# Fitting a nanobody to a winged helix-turn-helix regulator

Our target was a winged helix-turn-helix transcriptional regulator from Rhodobacterales. Its site combined a helical surface rich in small side chains, a connecting loop, and neighbouring strands with an arginine in the turn between them.

Target sequence: MEQSRVLKSLAAMAHDTRLEIVRLLVPRGDDGLCAGEIAQTLEVSASGLSFHLSQLEHAGLLTSRKESRHVIYAADRAALGGVISYLLNDCCAGAADVSGCIMPSAKTR

Starting nanobody: QLQLVESGGGLVQAGGSMRLSCAASRNANFFAMGWHRQAPGKQRELVAEIRDWGPRYADSVKGRFTISRDNTKNTVYLQMNSLKVEDTAVYYCAAVVKEDVQTYWGQGTQVTVSS

Modelled complex:
């Protein structure tokens, strides 16, 4: 993954509401949630949510699809994984103390 | 495309009342309609919005402002009572459409509260 894409994703997640949106959507997988469900769960304004969803989608962290008369948003878990992989492997050169904190179960030796 | 037209702004004395109206140019499936304001030198802030599960107000206007909606006319209203000098701002109508989850903005109307 290129550094410029990683920077866009990190910048998009560097906001408390946008981070909460990602945390809400990741466990939902491809099912996602519609904008109304997200707004109601997080108690944010409709225009604020519209802006945050746009920021996250433009950064490649969310995907959207139309179902009937609603838009469903889902986390792009592969894109999120790509950002994490870049930080561990390309940025930090696989430093053991960093890798151990983030993925302790991946190392038993 | 979708246009929002505000009306009802102007000059009012502190303690007075004013009603803003915002009409949408066509019927649309609105997720929310509401009002934001921007005072000189300040950031735009939510004042009130109305959604399917009820209205939402900024803390600074609770108990003084009431938002309502006439779906047959695609119009949202803001009743502003007990106005204060700090309510002076440009008030913008905003609407979010369910089908694209984008925010549409009006051109704004000036509200000036004089002491």
């Amino acid at each position: 993954m290129e550094q410029s894409r990683v920077l866009k994703s990190l910048a998009a997640m560097a906001h408390d509401t946008r981070l909460e949106i990602v945390r809400l959507l990741v466990p939902r997988g491809d099912d996602g949630l519609c904008a109304g469900e997200i707004a109601q769960t997080l108690e944010v304004s409709a225009s604020g949510l519209s802006f945050h969803l746009s920021q996250l989608e433009h950064a490649g962290l969310l995907t959207s699809r139309k179902e009937s008369r609603h838009v469903i948003y889902a986390a792009d878990r592969a894109a999120l994984g790509g950002v994490i992989s870049y930080l561990l492997n390309d940025c930090c050169a696989g430093a053991a103390d960093v890798s151990g904190c983030i993925m302790p179960s991946a190392k038993t030796r | 495309q979708l246009q929002l037209v505000e009306s009802g702004g102007g000059l009012v004395q502190a303690g007075g009342s004013m009603r803003l109206s915002c009409a949408a140019s066509r019927n649309a499936n609105f997720f929310a309609m509401g009002w934001h304001r921007q005072a000189p030198g300040k950031q735009r802030e939510l004042v009130a919005e109305i959604r399917d599960w009820g209205p939402r107000y900024a803390d600074s206007v609770k108990g003084r402002f009431t938002i309502s909606r006439d779906n047959t006319k695609n119009t949202v209203y803001l009743q502003m009572n007990s106005l204060k000098v700090e309510d002076t701002a440009v008030y913008y109508c905003a609407a979010v459409v369910k089908e694209d989850v984008q925010t549409y903005w009006g051109q704004g109307t000036q509200v000036t509260v004089s002491s």

Residues are numbered sequentially along each chain, without an antibody scheme. At the outset, the binder's Phe31 in CDR1 rested against target Ala35, Gly36 and Ala46. CDR2 lay along the target from Ala39 to Ala46, while CDR3 reached from Ser47 and Ser50 across to Arg69 and Val71.

Every structure and binding effect here was computed rather than measured. Each step was built on, and compared with, the best design so far, which we will call the baseline.

## 1. Val96Glu + Thr103Gln

Once Val96Glu + Thr103Gln was in place, the binder was predicted to hold the target more loosely. In CDR3, Val96 had rested on target Ala46 and Ser47, and Thr103 had hydrogen-bonded to target Ser50. The variant could not be placed reliably, so a poor fit for longer, polar side chains was only an inference. The baseline stood.

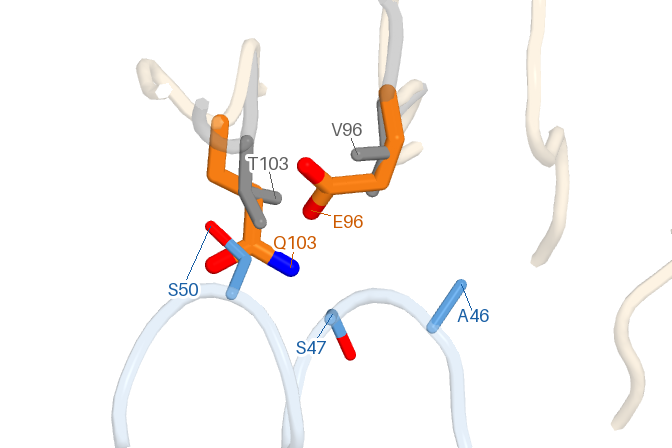
Val96Glu + Thr103Gln laid onto the earlier pose, with old side chains gray, new ones orange, and target Ala46, Ser47 and Ser50 blue. Here and below, any dashes link polar atoms that lie close in one sampled model; the text follows the consensus of the predictions, so the two can differ.

## 2. Glu49Lys + Glu99Ser

Following Glu49Lys + Glu99Ser, the binder was expected to bind more weakly, and neither substitution was kept. Glu49 in CDR2 had hydrogen-bonded to the backbone of target Ala46, and Glu99 in CDR3 had formed a salt bridge with target Arg69. No dependable pose emerged, but losing either carboxylate could have mattered.

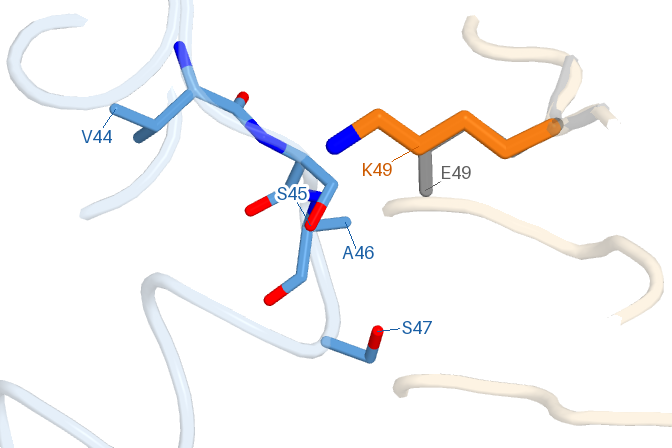
Glu49Lys laid onto the earlier pose, beside target Val44 through Ser47.

## 3. Asn29Asp + Asp100Thr

Modelled binding after Asn29Asp + Asp100Thr moved upward, and the pair entered the baseline. In CDR1, Asn29 had only grazed target Arg69, whereas the negatively charged aspartate formed a salt bridge with it. In CDR3, Asp100 had brushed target Val71, and threonine brushed Tyr73 too. Binder Arg56 also gained a hydrogen bond to the backbone of target Val44. Charge pairing was a plausible explanation, though neither substitution was tried alone.

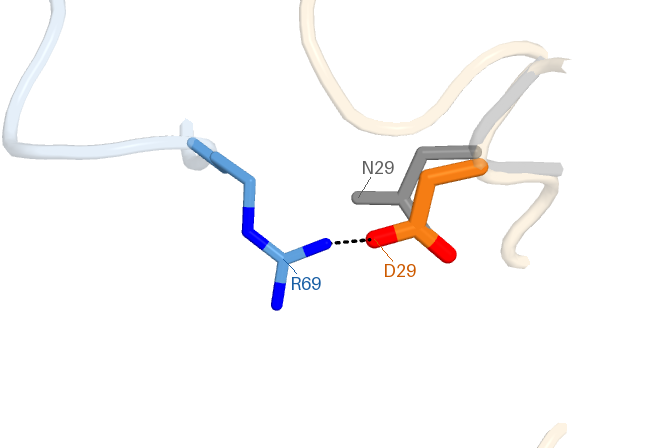
Asn29Asp beside target Arg69.

## 4. Phe31Leu + Val101Ile

For Phe31Leu + Val101Ile, predicted binding deteriorated, so the baseline stayed. Leucine at binder position 31 kept target Ala46 but traded Ala35 for Gly36. In CDR3, isoleucine preserved the hydrogen bond from Val101's backbone to target Ser50 but lost contact with Tyr73. Both substitutions remained hydrophobic, which suggested that shape mattered at one or both positions.

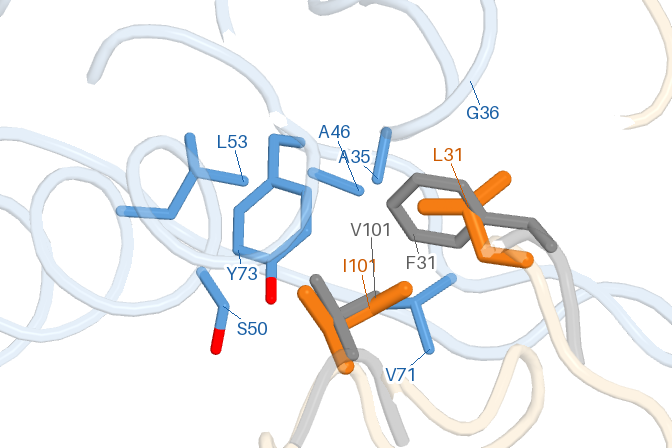
Phe31Leu + Val101Ile among target residues including Ala35, Gly36, Ala46, Ser50 and Tyr73.

## 5. Trp53Phe

With Trp53Phe on the binder, computed affinity decreased, and tryptophan was retained. This CDR2 residue had spanned Gly36, Ala39 and Gln40 on a target helix, while phenylalanine reached only Gln40. The smaller ring probably covered too little surface, even with a new hydrogen bond from binder Arg51 to the backbone of target Val44.

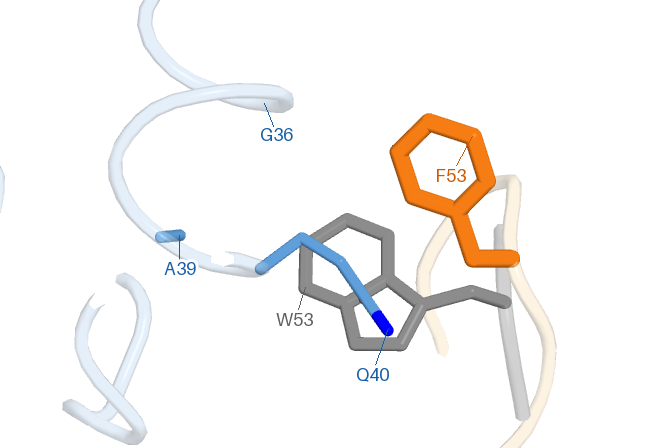
Trp53Phe with target Gly36, Ala39 and Gln40.

## 6. Val101Glu + Gln102Tyr

Once Val101Glu + Gln102Tyr was introduced, the binder was predicted to bind far more loosely, and the pair was dropped. Binder Val101 had nestled among target Ala35, Ser50, Val71 and Tyr73, while its neighbour Gln102 had scarcely met Ser50. Putting a charge into that largely nonpolar patch seemed the likelier cost, although no trustworthy structure was available to confirm it.

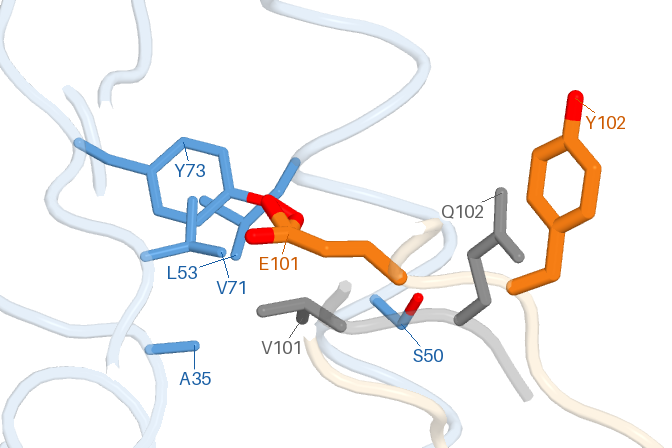
Val101Glu + Gln102Tyr with target Ala35, Ser50, Leu53, Val71 and Tyr73.

## 7. Val96Trp + Glu99Tyr

After Val96Trp + Glu99Tyr, modelled binding moved sharply downward, leaving the baseline unchanged. In CDR3, Val96 had sat against target Ala46, and Glu99 against Arg69. The aromatic rings may have crowded the interface, and a negative charge near the arginine was gone too, but the variant's placement was uncertain.

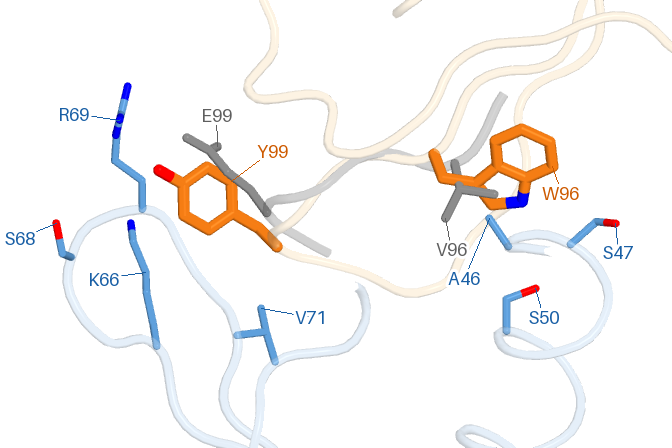
Val96Trp + Glu99Tyr with target residues including Ala46, Ser47 and Arg69.

## 8. Asp29Trp + Lys98Thr

For Asp29Trp + Lys98Thr, predicted binding improved, and both were carried forward. Binder position 29 gave up its salt bridge and instead laid a tryptophan against target Arg69, a pairing in which an aromatic face can stabilize a positive charge. In CDR3, Lys98 had leaned on target His70, whereas threonine only skimmed Arg69, His70 and Val71. Removing a positive charge near the arginine might also have helped; the two effects were not separated.

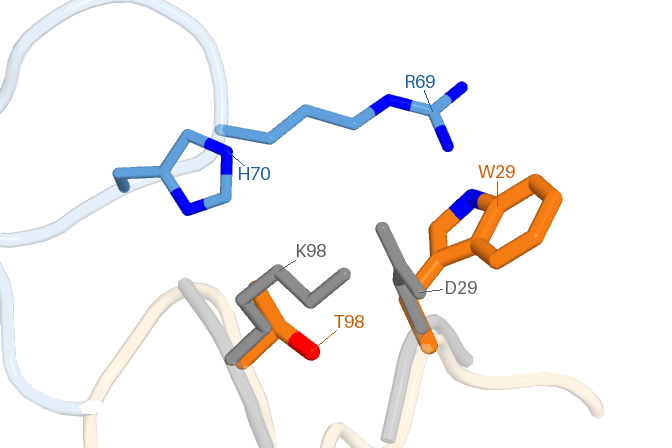
Asp29Trp + Lys98Thr beside target Arg69 and His70.

## 9. Glu49Lys + Thr103Ser

With Glu49Lys + Thr103Ser, computed affinity fell far below the baseline, and neither was kept. Binder Glu49 had touched target Ser45 and bonded to the Ala46 backbone; a lysine side chain cannot accept a hydrogen bond as glutamate does. Serine kept the hydroxyl of binder Thr103 but lacked its methyl group. Without a reliable pose, either change remained a possible cause.

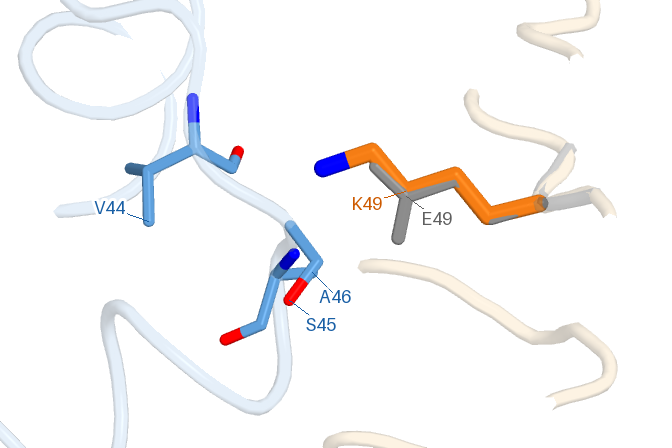
Glu49Lys overlaid on the earlier pose, with target Val44, Ser45 and Ala46.

## 10. Trp29Asn + Thr100Leu

Following Trp29Asn + Thr100Leu, the binder was expected to bind much more weakly, so the baseline held. The binder lost the ring that had met target Arg69, and gained bulk where Thr100 had lightly touched target Val71 and Tyr73. The starting design had accommodated Asn29, which cast some suspicion on leucine, but this variant had no clear pose to settle the matter.

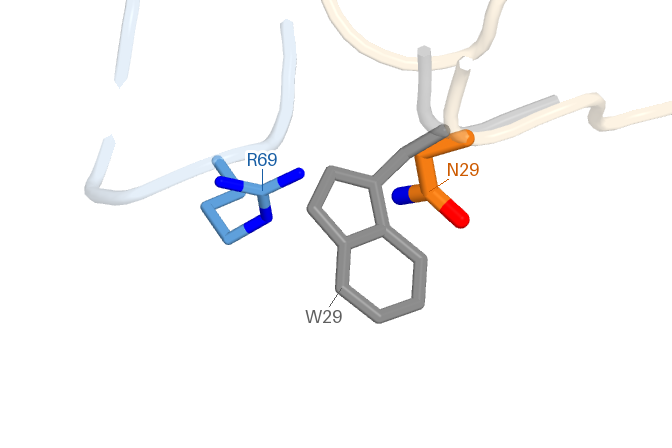
Trp29Asn beside target Arg69.

## 11. Arg56Tyr + Val96Ile

Once Arg56Tyr + Val96Ile was made, the predicted grip loosened, and the pair was set aside. Arg56 in CDR2 had hydrogen-bonded to the backbone of target Glu43 and Val44, whereas tyrosine made no lasting contact. Binder Ile96 kept target Ala46 and added Ser47, binder Glu49 settled against Ala46, and binder Glu99 regained its salt bridge. Those gains apparently failed to make up for releasing the target's loop.

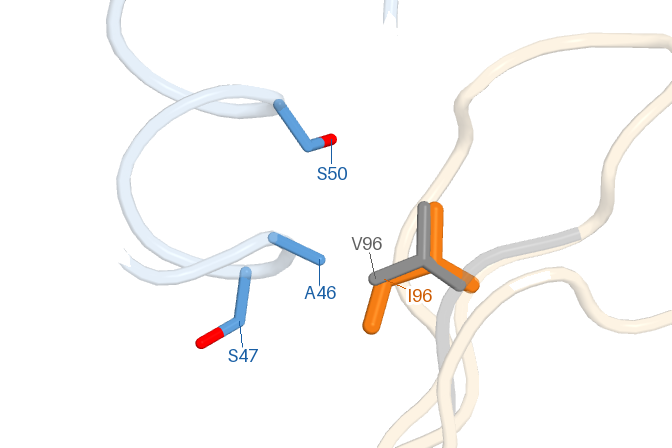
Val96Ile with target Ala46, Ser47 and Ser50.

## 12. Trp53Phe + Thr103Trp

Following Trp53Phe + Thr103Trp, expected binding was far weaker, and the baseline remained. The first substitution shrank the ring covering target Gly36, Ala39 and Gln40, and had already been unfavorable alone. The second put a bulky ring where threonine had met target Ser47 and Ser50. Crowding there may have added to the loss, though the complex could not be modelled with confidence.

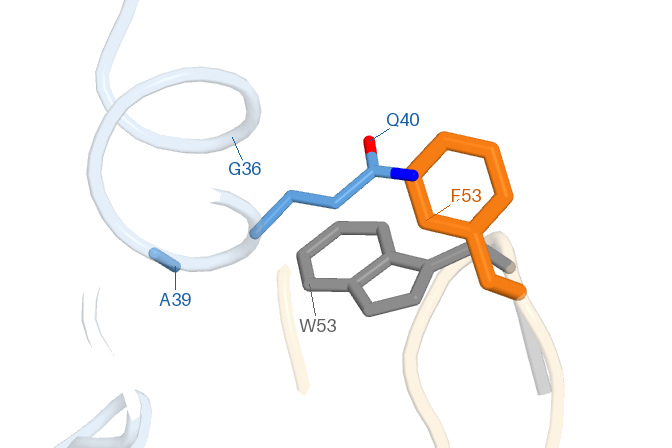
Trp53Phe laid onto the earlier pose, near target Gly36, Ala39 and Gln40.

## 13. Phe31Tyr + Glu99Asp

Modelled binding after Phe31Tyr + Glu99Asp moved steeply downward, and both were discarded. Binder Tyr31 kept target Ala35 but left Ala46 for Cys34, Gly36 and His70, hydrogen-bonding to the histidine. At binder position 99, packing against target Arg69 gave way to a bond between the two backbones.

Elsewhere, binder Val96 reached target Ser47 and binder Thr98 bonded to the Arg69 backbone, but binder Val101 lost its hydrogen bond to target Ser50. The new contacts may have come at the price of unseating CDR3.

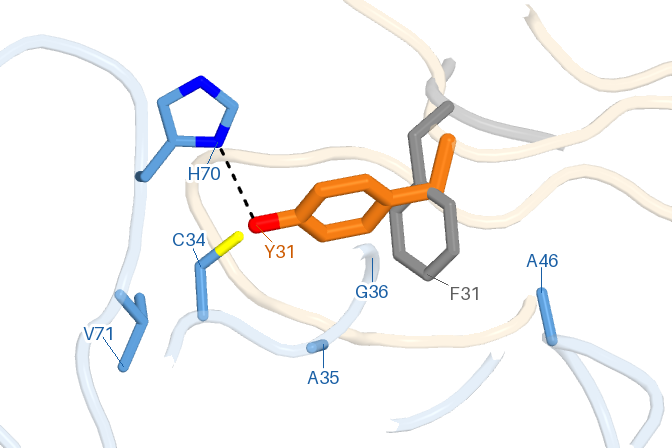
Phe31Tyr among target Cys34, Ala35, Gly36, Ala46, His70 and Val71.

## 14. Glu49Leu + Val101Tyr

For Glu49Leu + Val101Tyr, predicted binding deteriorated greatly, and the baseline stood. Leucine could not reproduce the bond from binder Glu49 to the backbone of target Ala46, and tyrosine was possibly too large for the space among target Ala35, Ser50, Val71 and Tyr73. Both ideas rested on chemistry, since the variant's pose was unresolved.

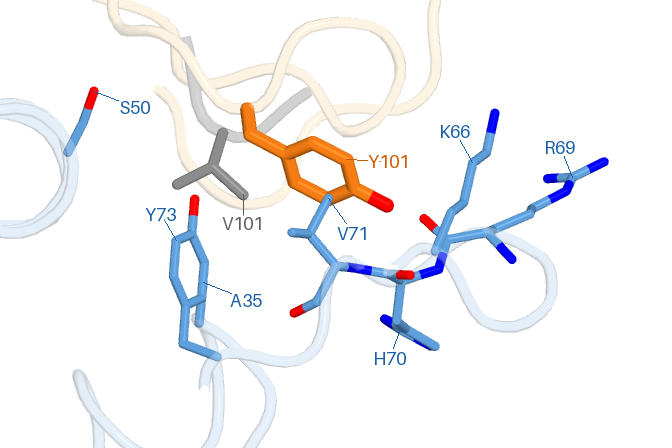
Val101Tyr overlaid on the earlier pose, with target residues including Ala35, Ser50, Val71 and Tyr73.

## 15. Val101Leu

With Val101Leu alone, computed affinity decreased, so valine stayed. Leucine maintained the backbone hydrogen bond to target Ser50 and the contacts with Ala35 and Tyr73, but lost Val71. Binder Arg56 also lost its bond to the backbone of target Glu43. Together with the other variants at position 101, this suggested a space best fitted by compact valine.

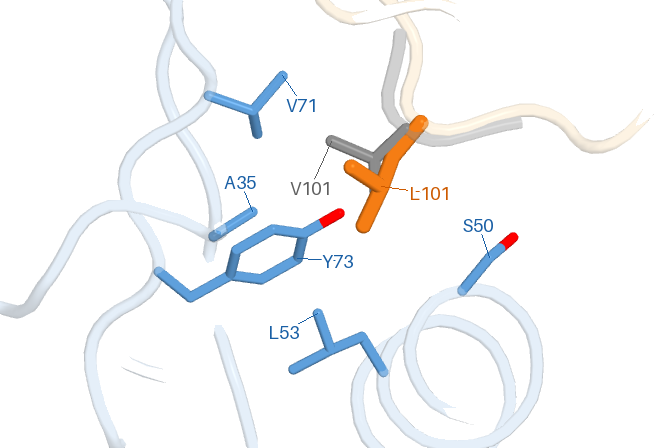
Val101Leu with target Ala35, Ser50, Leu53, Val71 and Tyr73.

## 16. Arg51Phe

Once Arg51Phe was in place, the binder was predicted to bind more tightly, and this became the baseline. Arg51 in CDR2 had made no persistent contact, whereas phenylalanine settled on target Ala39 and Ala46, whose methyl groups probably suited a nonpolar ring.

The neighbours adjusted too. Binder Arg56 gained hydrogen bonds to the backbone of target Ala39 and Leu42, while binder Trp53 let go of Gly36 and Ala39, and framework His36 lost its hydrogen bond to target Ser47.

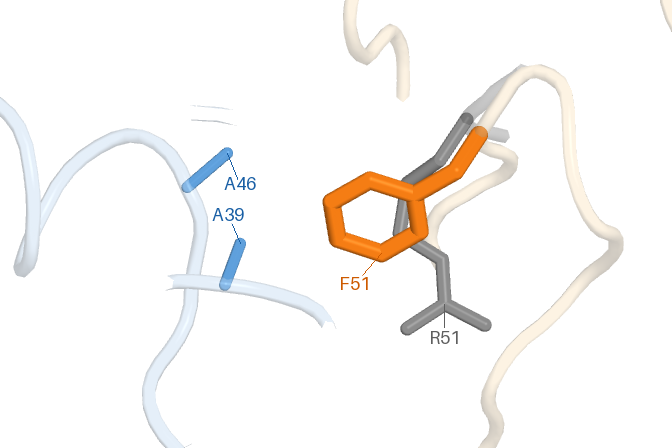
Arg51Phe beside target Ala39 and Ala46.

## 17. Thr103Phe

Following Thr103Phe, the binder was expected to bind far more weakly, and threonine was kept. The ring lay against target Ser47 and Ser50 but could not supply threonine's hydrogen bond to Ser50. Framework Trp105 lost contact with Ser47, and binder Arg56 lost its bond to target Leu42 while coming against Glu43. Both the missing hydroxyl and the added bulk plausibly contributed.

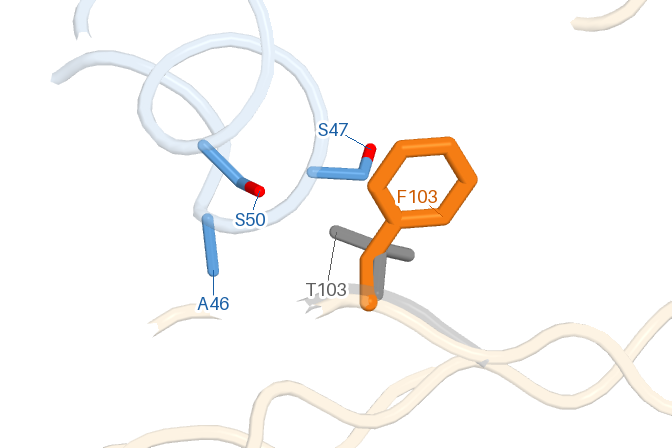
Thr103Phe with target Ala46, Ser47 and Ser50.

## The best design and what the target favored

The best design was the baseline from step 16, with far stronger predicted binding than the start and a confidently modelled interface. It differed from the start by Asn29Trp + Arg51Phe + Lys98Thr + Asp100Thr.

Final nanobody: QLQLVESGGGLVQAGGSMRLSCAASRNAWFFAMGWHRQAPGKQRELVAEIFDWGPRYADSVKGRFTISRDNTKNTVYLQMNSLKVEDTAVYYCAAVVTETVQTYWGQGTQVTVSS

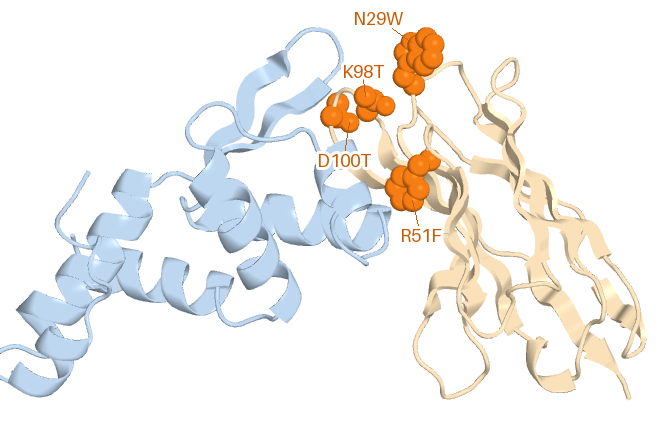
The whole final complex, with the target pale blue, the binder pale orange, and side chains that differ from the start as orange spheres.

So what did this target want? Over its helices, the predictions favored aromatic cover: binder Phe31 on Ala35, Gly36 and Ala46, Phe51 on Ala39 and Ala46, and Trp53 on Gln40. Along its exposed backbone, they favored hydrogen-bonding partners, the binder's Glu49 and Arg56. Beside target Arg69, they favored binder Trp29 and Glu99, with Thr98 and Thr100 nearby, although those positions, like 31, 49, 56 and 96, were only ever changed in pairs.

Where CDR3 met the helices, the predictions favored small, branched side chains: Val96 against target Ala46, Val101 among Ala35, Val71 and Tyr73, and Thr103 hydrogen-bonded to Ser50. They argued against adding bulk or charge at those three positions, and against giving up the hydrogen bonds to Ser50 or the target's backbone, even in exchange for new contacts elsewhere.